# Mutating a minibinder against an integron gene cassette protein

The surface that the binder covered on this bacterial integron gene cassette protein consisted of two helical stretches and a loop, mixing charged side chains with hydrophobic ones. The binder was an 88-residue miniprotein of helices and strands.

Target sequence: MKKINTKIELNYEDKKRLLEYEIRMFRQTCEEFCGFSSKSQFEKNLLIESLAIHSRVLIDFFYGEKKKGGLYMNDLHAQDFMPDGVEWKKERSSQPQLFVDIKDKADKQLAHLSAWRAEFQRNGQNGWSANKILLEMEKVIQKFDRIFDIQNS

Starting binder: MKKFLVKIKKSEEKKLLKGNDTADNSLLIVAIEHYGDLSYVLFNTPSLESVKEFLKKNGVKYIKIEELDPSLGLTEAIKLIKEEVKKE

A model of the two together, with the target as the first chain:
Amino acid sequence: MKKINTKIELNYEDKKRLLEYEIRMFRQTCEEFCGFSSKSQFEKNLLIESLAIHSRVLIDFFYGEKKKGGLYMNDLHAQDFMPDGVEWKKERSSQPQLFVDIKDKADKQLAHLSAWRAEFQRNGQNGWSANKILLEMEKVIQKFDRIFDIQNS
Amino acid sequence: MKKFLVKIKKSEEKKLLKGNDTADNSLLIVAIEHYGDLSYVLFNTPSLESVKEFLKKNGVKYIKIEELDPSLGLTEAIKLIKEEVKKE
């Protein structure tokens, strides 16, 4: 197992593959919300957790800042995919308030046993709007794709 | 679930988006592509009736609704819409 401060270099194809996986998981999760009310409680919980996780991953990818060291130094960001001379910060739109709220909610709810989890669960899926998240995220993905051409075919 | 490409005038888009803000998760607006005064809207939804009901409820007039291949995932459907807009 590599140590926490080891820099891991990825080639272009590996970076592309990892990003394509995250985008695909995000899209498929949102698609599955179209039958949410008829799912078992276990399936509902899995979908909410998947939406929260993949939304947070993509929000950090598009709007987060690269860390120079520590546990997260090997996280990929949109800037890692930009051509020379292109600054993703200057190309992207400002972060929507929705993404700020989703990241905060995910941080309070996921991977933590806290009273916040009970409060969010009482609100059910109404606290997780897949349709709003998908539409806003696709705007950012399409902007990124125009520069990086992830969906080139 | 089924995917529909809905062609509307761009002027109708505000009503469409307002309806999306109040919709439950049973219907998704996945992407919107623009060409001139037109908006091409990708829906992921249970049925054509669901799309028409959403549009009617929100006062959105449409030019055309086309059902896409049911085997398409969202990534493939988004790509198809970009190609369709290029033909205009």

The structures and binding effects described here were computed rather than measured, so they are at best reasonable guesses. Each variant was made from the running best and compared with it. All mutations were in the binder.

## L17M + I78V

Following L17M + I78V, predicted binding was essentially unaltered. In the binder's first helix, L17 had only grazed the target's L135, whereas methionine lay against it. In the third helix, the smaller valine kept isoleucine's contact with the target's R27. Neither mutation was carried forward.

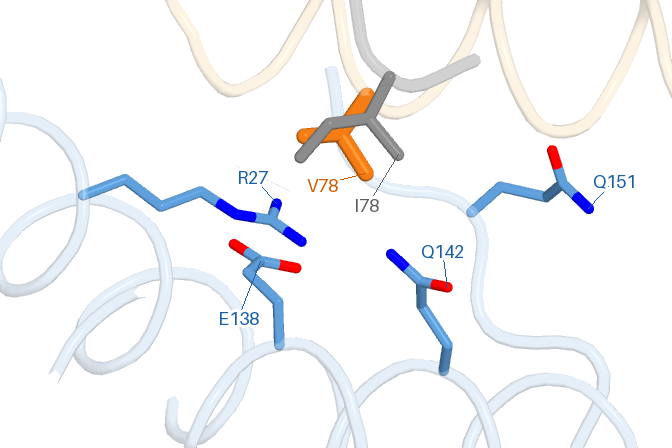
I78V, with the old side chain in gray, the new one in orange and target residues R27, E138, Q142 and Q151 in blue. Dashes in these pictures mark polar contacts in a single prediction; the text follows the consensus of the predictions, so the two can differ.

## D24Y + V30I

Incorporating D24Y + V30I was expected to reduce affinity. The binder's loop residue D24 had skimmed the target's N131, and V30, on the second strand, had rested against the target's L134. The variant could not be placed reliably on the target. Both mutations added bulk, but neither could be singled out, and the pair was dropped.

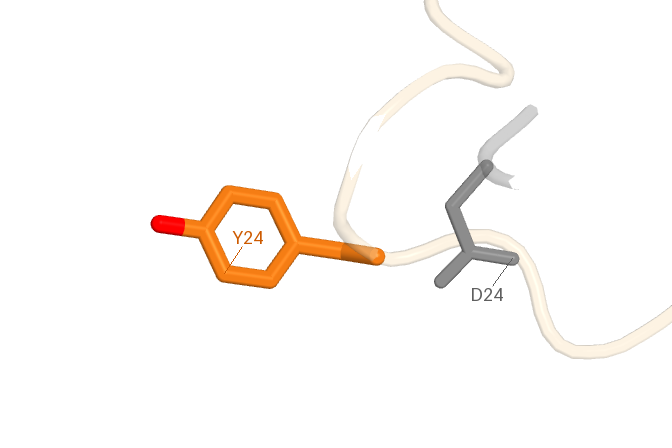
D24Y laid onto the earlier design's pose, with no target residue close enough to be drawn.

## T75A

For the T75A variant, binding probably persisted unchanged. Alanine lacked the hydroxyl with which this third-helix threonine had hydrogen-bonded to the target's R27, and binder I78 also lost contact with that arginine. A new backbone hydrogen bond from binder L27 to target N131 may have compensated. Threonine stayed.

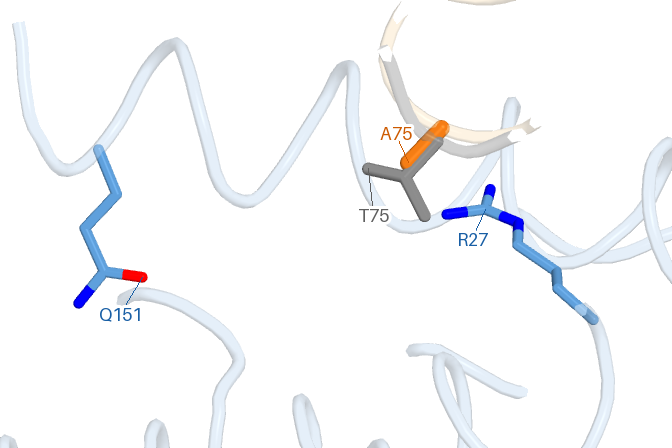
T75A with target residues R27 and Q151.

## D21I + I29L

Following D21I + I29L, modelled binding was about the same. D21, in the first helix, had touched the target's K132 and made a backbone hydrogen bond to it; isoleucine leaned on the target's N131 instead. On the second strand, leucine met the target's L135 more fully than I29 had. Gains and losses may have cancelled, and neither mutation was kept.

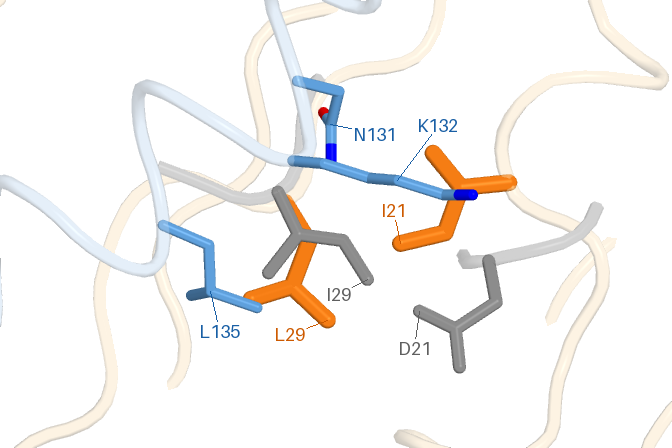
D21I + I29L with target residues N131, K132 and L135.

## L17E

Incorporating L17E was predicted to boost affinity. Where leucine had merely brushed the target's L135, glutamate formed a salt bridge with the target's K139. Pairing opposite charges probably made better use of this first-helix position than a marginal hydrophobic contact had. This variant became the running best.

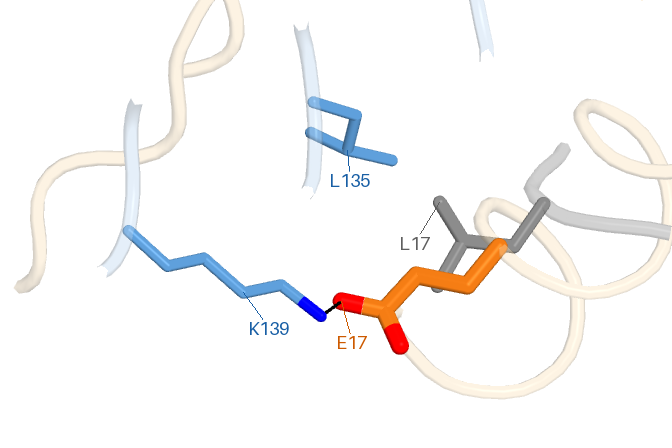
L17E with target residues L135 and K139.

## D21E

For the D21E variant, binding probably stayed level. In the running best, binder D21 made only glancing contact with the target's K132. Glutamate formed a backbone hydrogen bond to that lysine, but no salt bridge appeared despite its longer reach. Aspartate was retained.

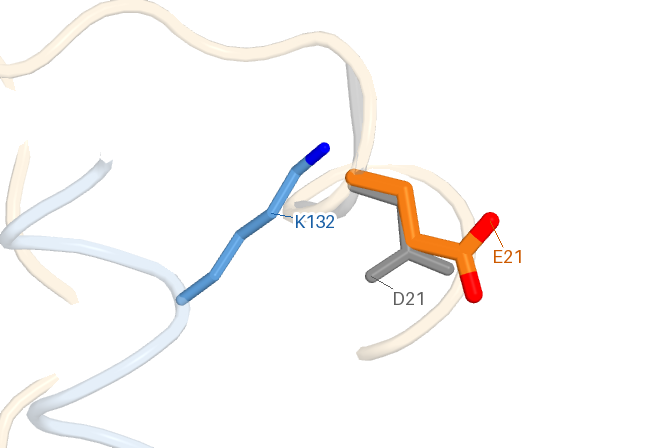
D21E with target residue K132.

## P46A + L74M

Following P46A + L74M, predicted binding was greatly enhanced. Binder position 46, in a loop, had no stable target contact as either residue. In the third helix, methionine kept leucine's contacts with the target's R27 and E31 and also reached L134. Elsewhere, binder N25 and I29 gained contacts while V30 and I32 lost them.

Methionine's flexibility might have helped, but replacing a rigid proline could also have let the binder settle differently. The credit could not be divided, and both mutations entered the running best.

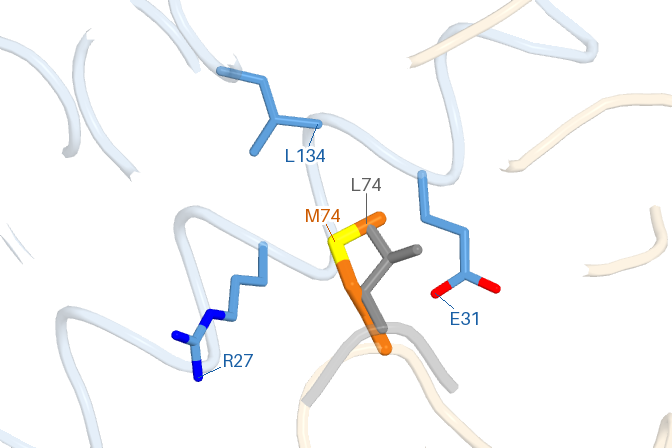
L74M with target residues R27, E31 and L134.

## N44H

Incorporating N44H was expected to weaken binding. On the third strand, histidine pressed against the target's E31 and C34, which asparagine had scarcely reached. Meanwhile, binder N25 lost its hydrogen bond to the backbone of target W128 and its contact with A130. The larger ring may have gained local contact at that loop's expense, and it was not kept.

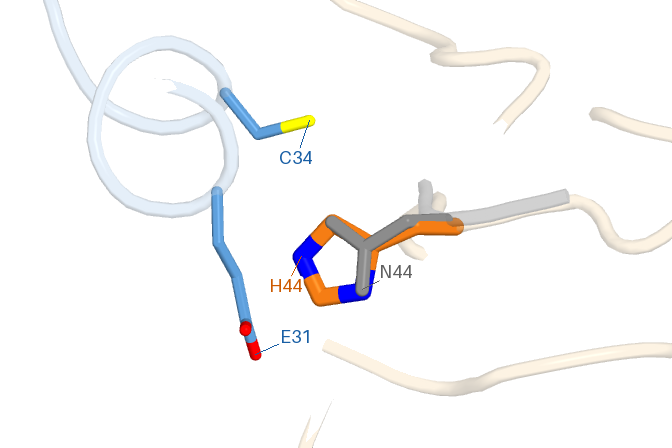
N44H with target residues E31 and C34.

## S50R

For the S50R variant, affinity probably remained as it was. Neither serine nor the long, positively charged arginine engaged the target consistently from this site in the binder's second helix. The running best stood.

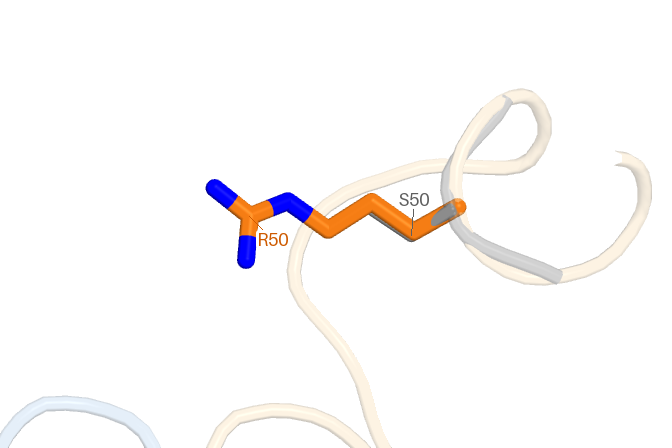
S50R, with no target residue close enough to be drawn.

## I32V

Following I32V, modelled binding was enhanced. This second-strand position was peripheral in both forms: isoleucine grazed the target's L135, and valine its Q142. However, binder V30 now lay against the target's L134 and E138, and binder M74 gained a backbone hydrogen bond to the target's E31.

Binder D21, A23 and I29 gave up contacts in exchange. Removing a methyl group may have let the strand seat more favorably, and the variant became the running best.

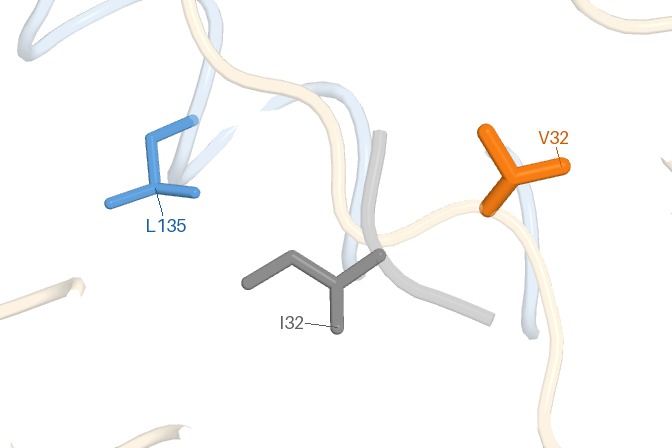
I32V with target residue L135.

## L28E

Incorporating L28E was predicted to reduce affinity sharply. From the second strand, leucine had nestled among the target's C30, C34, N131 and L134. With glutamate, no dependable binding arrangement emerged. Burying a carboxylate in this largely nonpolar patch would probably cost hydration without supplying a charged partner. Leucine stayed.

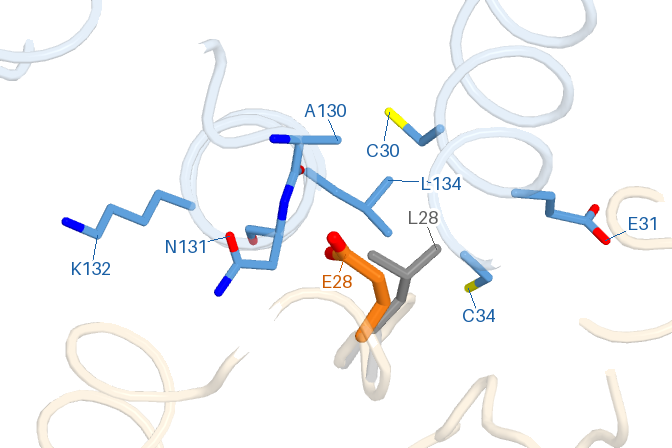
L28E laid onto the earlier design's pose, with target residues including C30, C34, N131 and L134.

## E17L + I78L

For the E17L + I78L variant, binding probably deteriorated greatly. Restoring leucine at binder position 17 removed the salt bridge to the target's K139 and loosened contact with L135. At position 78, leucine only skimmed the target's R27, against which isoleucine had rested. Binder N20 also lost contacts.

Undoing the helpful L17E likely explained part of the decline, but the share due to I78L was unknown. Both mutations were discarded.

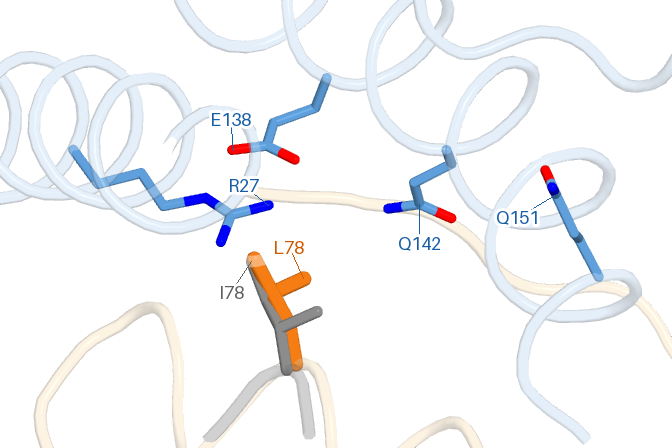
I78L with target residues R27, E138, Q142 and Q151.

## M74F

Following M74F, predicted binding was much reduced. Phenylalanine still touched the target's R27, E31 and L134, and added C30, but the backbone hydrogen bond to E31 disappeared. Binder E17, N25 and V30 each lost contact too. The broad, rigid ring may have shifted the binder's seating, so methionine was retained.

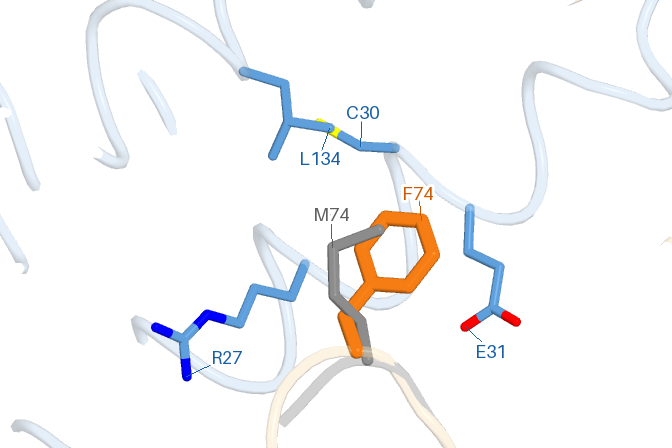
M74F with target residues R27, C30, E31 and L134.

## N25A + K86Y

Incorporating N25A + K86Y was expected to lower affinity substantially. From a binder loop, the N25 side chain had hydrogen-bonded to the target's backbone at W128, A130 and N131. Alanine, lacking the amide, managed only contact with the target's F33 and a bond from its own backbone to N131.

Position 86, in the third helix, had no lasting target contact before or after. The missing amide was therefore the likelier cause, although it was not tested alone. Neither mutation was kept.

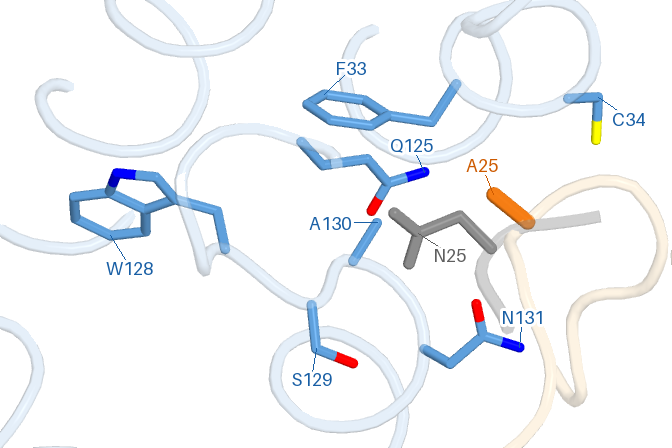
N25A with target residues including F33, W128, S129, A130 and N131.

## M74L

For the M74L variant, binding probably persisted unchanged. Leucine reproduced methionine's contacts with the target's R27, E31 and L134, including the backbone hydrogen bond. This cautioned against crediting methionine for the earlier P46A + L74M gain, though the intervening I32V might have altered what the position needed. Methionine stayed.

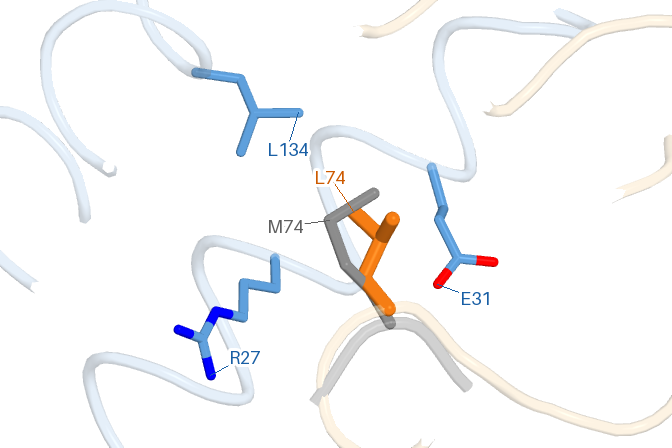
M74L with target residues R27, E31 and L134.

## The final design

The overall best carried L17E + I32V + P46A + L74M. It was predicted to bind far better than the starting design, with a confidently modelled interface.

Final binder: MKKFLVKIKKSEEKKLEKGNDTADNSLLIVAVEHYGDLSYVLFNTASLESVKEFLKKNGVKYIKIEELDPSLGMTEAIKLIKEEVKKE

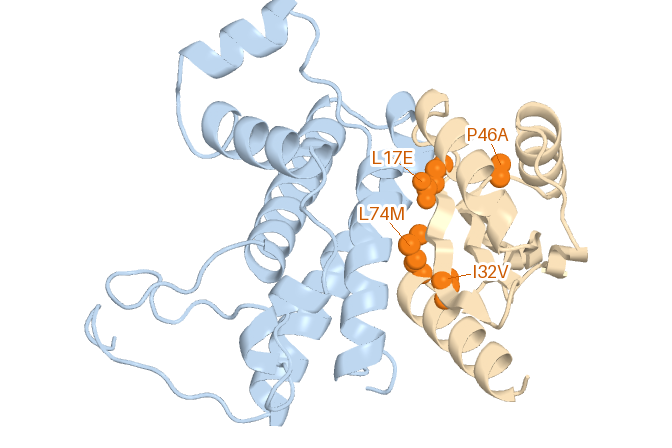
The whole final complex, with the target in pale blue, the binder in pale orange and side chains that differ from the start as orange spheres.

## What this target wants from a binder

The predictions favored a hydrophobic center, with binder L28 against the target's C30, C34 and L134, V30 beside L134, and methionine or leucine at binder position 74. They also favored the smaller valine at 32 and, as part of a pair, alanine at 46.

Around that center, they favored polar side chains with specific partners: glutamate at binder position 17 for the target's K139, and probably asparagine at 25 for the target's backbone. Binder K3, N20 and K82 bonded to the target's E31, N131 and D145 respectively, but were never varied. Binder positions 21, 50 and 75 appeared tolerant.

The predictions argued against a negative charge at binder position 28, phenylalanine at 74 and histidine at 44. Both of those rings added local contact yet lowered predicted binding, apparently by disturbing the fit elsewhere.